The starting design is a 119-residue nanobody, modelled against a helix-turn-helix transcriptional regulator from Nocardia. It lays its CDR2 loop across a largely helical patch of the target, with CDR1, CDR3 and part of the framework filling in around it. All the structures and binding effects described here are computed predictions, and none has been measured.

Target sequence: MAYRARLRSRTALRDVMSDRRIPVRVLARRAGCGKSIVGLLRSGARMTCTPAIAAKLAAGLDIPAETLFRIEE

Starting nanobody: QVQLQESGGGLVQAGGSLRLSCAASERIYSIYAIGWYRQAPGKEREFVATIFRRGGTLYADSVKGRFTISRDNAKNTVYLQMNSLKPEDTAVYYCAATTIRGGIPLRYWGQGTQVTVSS

This is the structural model for those sequences.
């Protein structure tokens, strides 16, 4: 089965990261994700990722994943 | 268990404003995220706005610049200020809160408040 997580808005990750003053490299390290995928999601150039990546990013921001992403199954 | 009570809905002309309120039964500074979703007849419930425990807000693209979410910890209440309302904003608006119990995220919903925007 294919599983997806979709950002709630194009700028959702950018808005949370900017409010908390967390740069791409810091979130990538906290989440254990590549800087590339974090950068793409932050800019809105990409709106989807795996649920695993979504959970890692949300945990790195200390927010519930479902508030940042809609999980599509 | 979190109980949520919405108020402030009503009928308003296009271009008008309304402020929705969501009173919570628990201290809102202990709730991870609290926000608003809406559902028009025959449509899926959609995200509108969220405010996080540690600060910061999110908005759906369709409401950015027109809606503002805020909170008042002393009144244990979250607000949605809706400006420049359009007929497509017509929906039942639900307050939703996300908490964590035993490591499991739990979501609670209010009963909803009707917002009707006439042209």

Residues are numbered sequentially along each chain, without an antibody numbering scheme. The binder's Phe52 and Leu58 cover a mostly nonpolar surface formed by the target's Ala12, Val16, Ile63, Thr67 and Leu68, while binder Tyr32, Ala33 and Thr98 gather around target Pro64. Salt bridges link binder Arg53 and Arg54 to target Asp62, binder Lys64 to target Asp15, and binder Glu44 to target Arg70. Each round applies changes to the working design, the best nanobody so far.

What does F52N do in CDR2?

Result: The predicted effect is strongly negative. Phe52 rests against the target's Val16, Ile63 and Thr67, and with asparagine there the nanobody has no reliable placement. A small polar amide is probably a poor cover for this greasy surface.

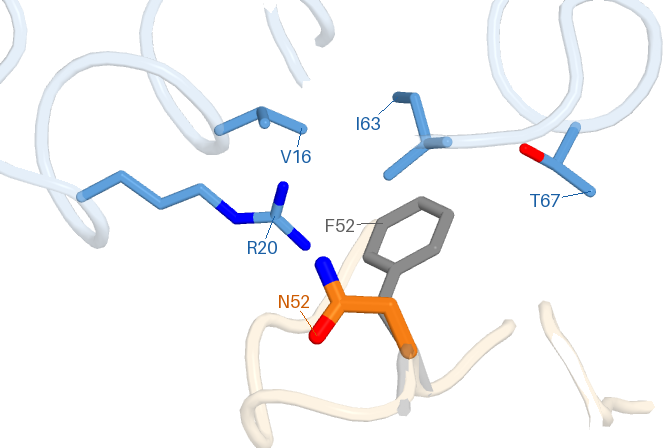
F52N laid onto the earlier pose near target Val16, Arg20, Ile63 and Thr67, with the old side chain gray, the new one orange and target residues blue. The close-ups each come from a single predicted structure, whose polar contacts are dashed; the text goes by what most predictions agree on, which may be fewer bonds.

How do S30D in CDR1 and T98R in CDR3 fare together?

Result: The pair has a large negative predicted effect. Ser30 has no lasting contact, whereas Thr98 touches target Pro64 and hydrogen-bonds to target Glu66. The variant's position is uncertain, and neither change can be singled out.

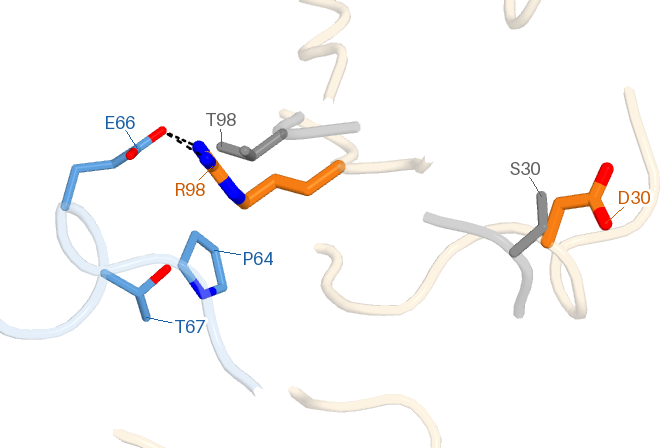
T98R and S30D with target Pro64, Glu66 and Thr67.

What about R53K with L58H, both in CDR2?

Result: The predicted effect is sharply negative. Arg53 forms a salt bridge with target Asp62, and Leu58 sits on target Ala12, Val16 and Leu68. Lysine keeps the charge, but histidine brings a polar ring to a nonpolar spot, which may be why no convincing complex emerges.

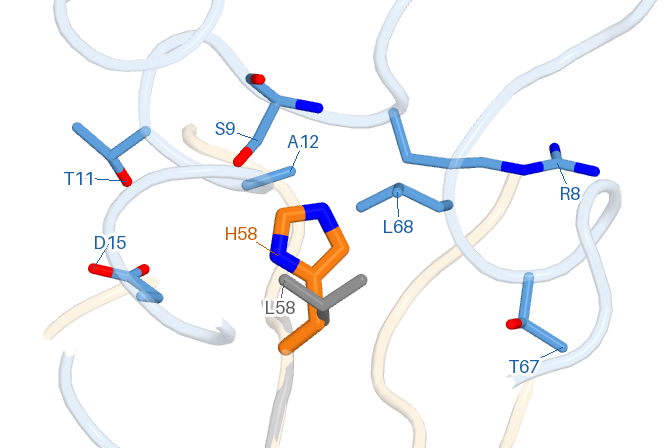
L58H laid onto the earlier pose, with target residues including Ala12, Asp15 and Leu68.

What follows from combining G56H in CDR2 with T98D and P105K in CDR3?

Result: Their predicted effect is negative by a wide margin. The backbone of Gly56 hydrogen-bonds to target Asp19, Thr98 bonds to target Glu66, and Pro105 grazes that same glutamate. The variant cannot be placed with confidence. An aspartate beside Glu66 could be repelled, though all three changes remain suspects.

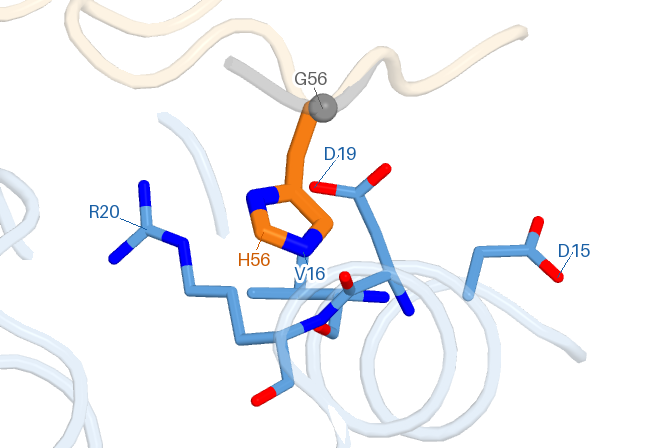
G56H laid onto the earlier pose beside target Asp15, Val16, Asp19 and Arg20.

How does the nanobody respond to A33V in CDR1 plus G56K?

Result: Again the predicted effect is heavily negative. Ala33 lies against target Pro64 and Thr67, and Gly56 sits by target Asp19. Both changes add bulk close to the target, so crowding is one possible reason that no dependable pose remains.

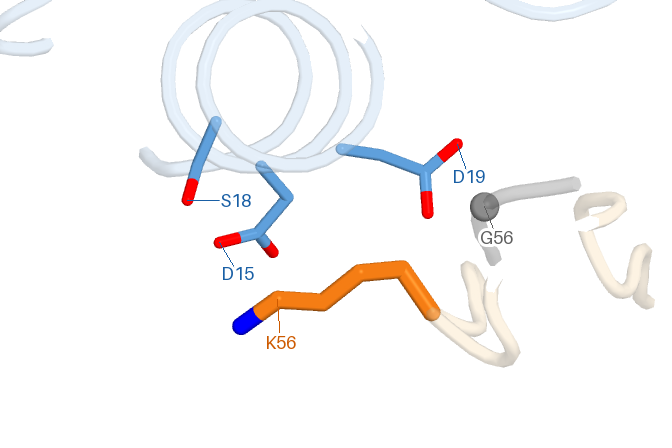
G56K with target Asp15, Ser18 and Asp19.

What happens with A33M, T98R and, further along CDR3, L106Y?

Result: The predicted effect is positive, and all three changes enter the working design. The nanobody shifts on the target. Met33 lies against target Ile63, where alanine touched Pro64 and Thr67. Arg98 trades threonine's contacts with target Pro64 and Glu66 for contact with Ile63, a salt bridge to Asp62 and a hydrogen bond to that residue's backbone. Tyr106 finds no steady partner.

Elsewhere, binder Tyr32 moves from target Pro64 to Arg20, binder Tyr37 bonds to target Thr67, and binder Phe47 meets target Glu66. The binder's Glu44 loses its salt bridge, and its Phe52 leaves target Ile63. No single change can take the credit, and since T98R also appeared in a losing pair, its value may depend on its company.

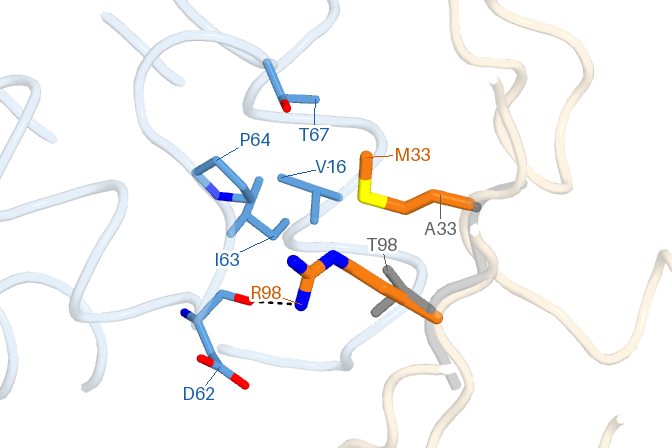
T98R and A33M, with the old binder laid onto the new pose, near target Val16, Asp62, Ile63, Pro64 and Thr67.

What does adding a methyl group through G56A do?

Result: This change has a large positive predicted effect and is carried forward. In the shifted pose, Gly56 only brushes target Asp15. Ala56 nestles against target Asp15 and Asp19, and its backbone hydrogen-bonds to Asp19. Binder Phe52 also regains target Ile63, and binder Arg54 bonds to the backbone of target Asp19. The methyl probably fills a small gap while steadying the loop, as alanine is less flexible than glycine.

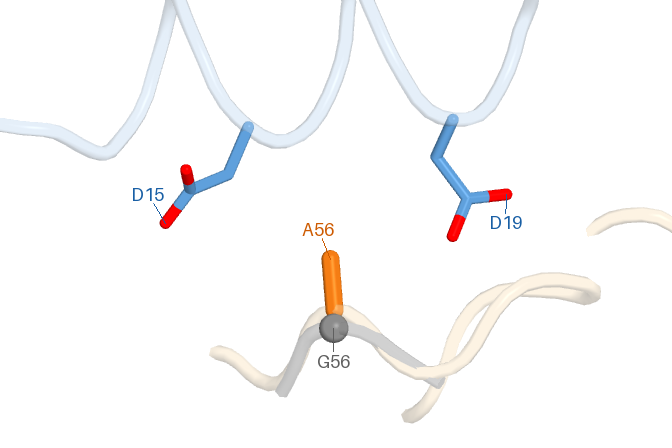
G56A, with the old binder laid onto the new pose, beside target Asp15 and Asp19.

How do Y32R and A56N play out?

Result: Together they give a strongly negative predicted effect. Tyr32 leans on target Arg20 and hydrogen-bonds to the side chain and backbone of target Asp62, while Ala56 fits against target Asp15 and Asp19. The variant has no trustworthy pose. The new arginine might repel Arg20, or asparagine might be too large for alanine's place.

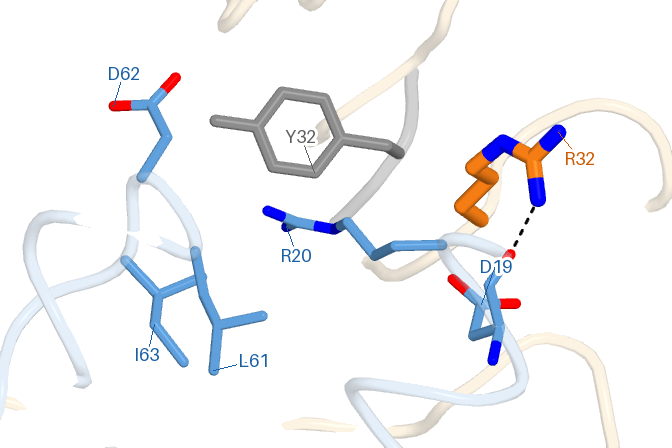
Y32R with target Asp19, Arg20, Leu61, Asp62 and Ile63.

What comes of exchanging one positive side chain for another with R98K?

Result: The predicted effect is negative, and large. Lys98 keeps the salt bridge to target Asp62, touches that residue and bonds to its backbone, but lacks arginine's contacts with target Ile63 and Pro64. Charge alone seems insufficient here, and arginine's longer reach and flat tip may supply useful packing.

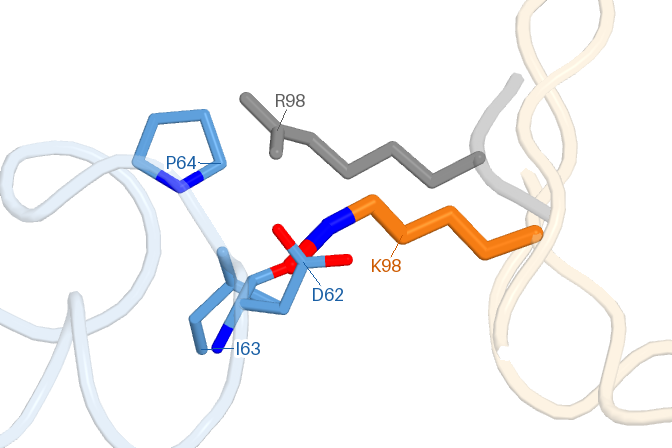
R98K with target Asp62, Ile63 and Pro64.

What if Y32K, R54K and R98F are made at once?

Result: A steeply negative effect is predicted. Tyr32 and Arg98 both engage target Asp62, while Arg54 bonds to target Asp19 and lies along Arg21. The variant finds no clear position. Phenylalanine cannot form the salt bridge to Asp62, which may contribute, but the other changes could matter as much.

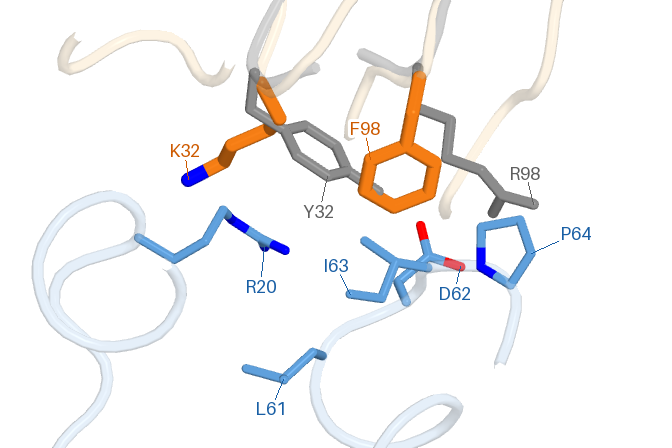
Y32K and R98F laid onto the earlier pose near target Arg20, Leu61, Asp62, Ile63 and Pro64.

What is the effect of Y29S in CDR1?

Result: It is predicted to be strongly negative. Neither tyrosine nor serine holds a steady contact with the target, so direct contacts do not explain this. However, binder Arg54 loses its bond to the target's Asp19 backbone and its contact with Arg21, and binder Ala56 no longer rests on Asp19. Tyr29 may help shape the binding loops.

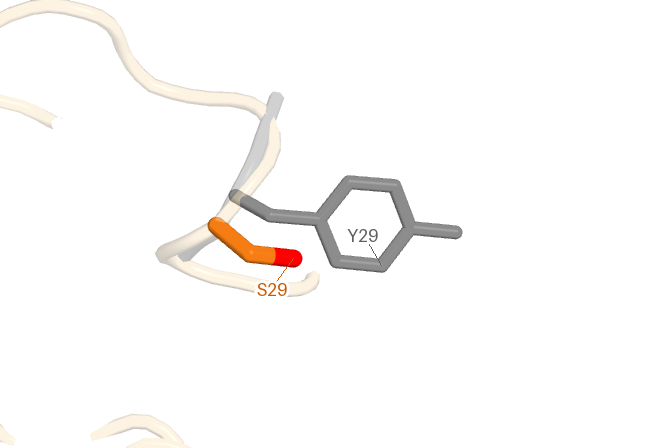
Y29S, with the old binder laid onto the new pose and no target residue close enough to draw.

Where do M33V and A56S take the design?

Result: The predicted effect is deeply negative. Met33 reaches target Ile63 and Pro64, whereas the shorter valine hardly meets Ile63. Ser56 touches and hydrogen-bonds to target Asp15 but gives up alanine's hold on Asp19. Either loss could outweigh the gains, which include a contact between binder Thr50 and target Thr67.

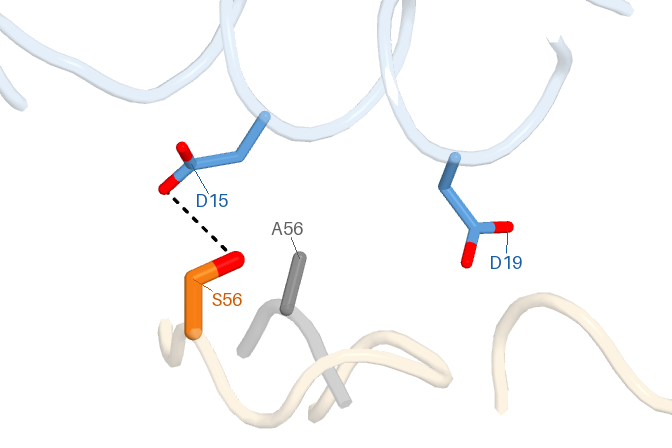
A56S with target Asp15 and Asp19.

How does R54N fare on its own?

Result: Its predicted effect is strongly negative. Asn54 removes a positive charge from beside target Arg21, stays on target Asp19 and bonds to the backbone of Asp15 in place of Asp19's. Binder Met33 gains target Thr67, and binder Arg53 pairs with Asp19. Yet the backbones of binder Gly55 and Ala56 lose their bonds to Asp19, and binder Phe52 leaves target Ile63, suggesting a less favorable seating of CDR2.

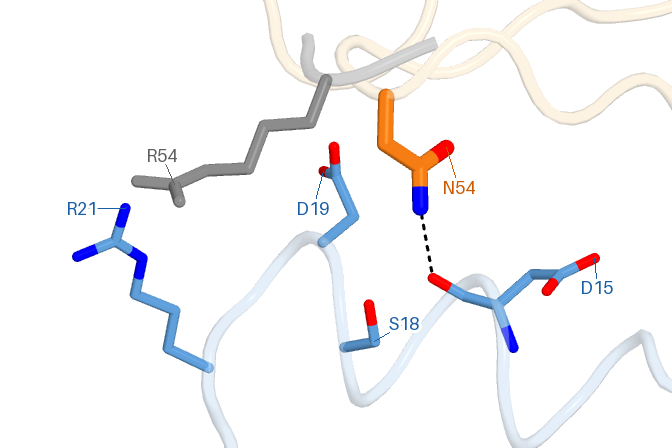
R54N with target Asp15, Ser18, Asp19 and Arg21.

What do T50Y and F52R do to CDR2?

Result: The pair's predicted effect is severely negative. Thr50 only skims target Thr67, while Phe52 covers target Val16, Asp19 and Ile63. The variant lacks a reliable pose, perhaps because arginine brings charge onto nonpolar residues or because tyrosine needs too much room.

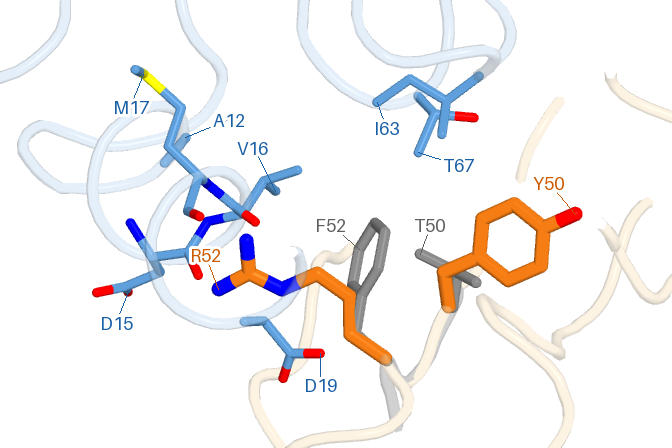
F52R and T50Y laid onto the earlier pose, with target residues including Val16, Asp19, Ile63 and Thr67.

What does F52N do in the present working design?

Result: As before, the predicted effect is large and negative. Without the ring against target Val16, Asp19 and Ile63, the complex is again poorly defined. The same outcome in two backgrounds suggests that this position needs a hydrophobic side chain.

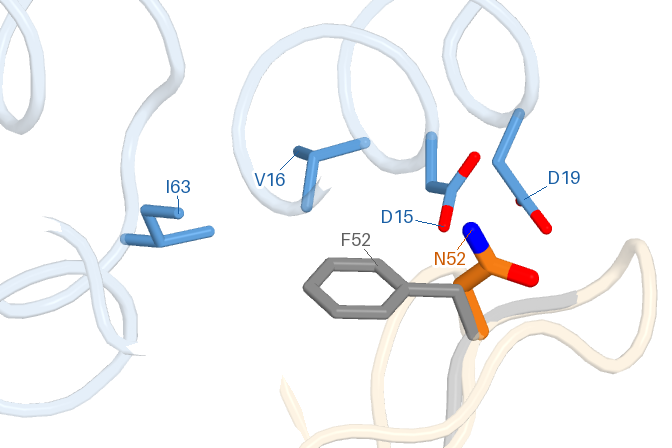
F52N laid onto the earlier pose near target Asp15, Val16, Asp19 and Ile63.

And what of F52L with R107N in CDR3?

Result: The predicted effect is positive, so both join the working design. Leu52 settles on target Ala12 and Asp15, away from phenylalanine's partners Val16, Asp19 and Ile63. Binder position 107 only grazes target Asp62, before and after. Binder Tyr32 and Arg53 gain contact with target Asp19, and the backbone of binder Phe47 bonds to target Glu66. In exchange, Tyr32 loses its bonds to target Asp62, and binder Met33 leaves target Pro64. Leucine plausibly preserves the needed hydrophobic character, but the two changes' contributions cannot be separated.

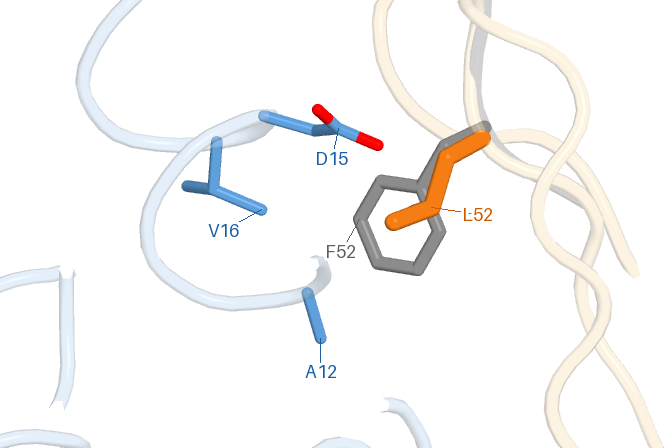
F52L, with the old binder laid onto the new pose, beside target Ala12, Asp15 and Val16.

That design is the best overall, carrying A33M, F52L, G56A, T98R, L106Y and R107N. Its predicted improvement over the start is large, and its interface is modelled with confidence.

Final nanobody: QVQLQESGGGLVQAGGSLRLSCAASERIYSIYMIGWYRQAPGKEREFVATILRRGATLYADSVKGRFTISRDNAKNTVYLQMNSLKPEDTAVYYCAARTIRGGIPYNYWGQGTQVTVSS

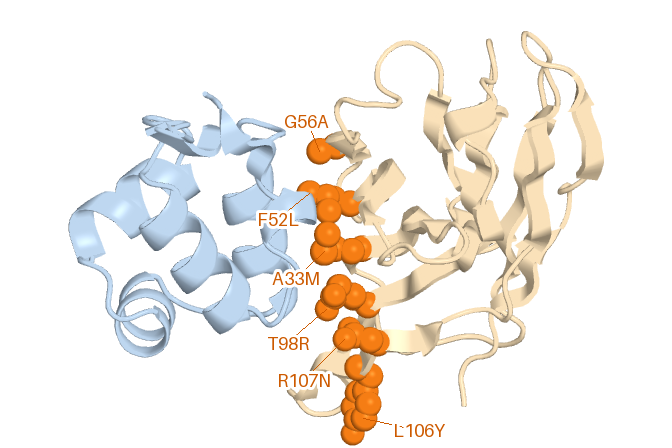
The whole final complex, with the target pale blue, the binder pale orange and side chains that differ from the start as orange spheres.

Against this target, the predictions favor hydrophobic contacts bordered by arginines that meet acidic residues. In CDR2, that means Leu52 and Leu58 around target Ala12, a small alanine at position 56, and Arg53 and Arg54 paired with target Asp19. They also favor long side chains reaching target Ile63, namely the binder's Met33 and Arg98, the latter also bonding to the backbone of target Asp62. The binder's aromatics extend the interface, with Tyr32 on target Asp19 and Arg20, Tyr37 on target Thr67, and Phe47 on target Arg8, Glu66 and Thr67. Framework Asp61 adds salt bridges to target Arg8 and Arg70.

The clearest things to avoid in the binder, each predicted from a single change, are asparagine at 52 or 54, lysine at 98 and serine at 29, even though that last position has no steady target contact. Valine at 33, a positive charge at 32, histidine at 58 and larger polar side chains at 56 also look unfavorable, though they appear only alongside other changes.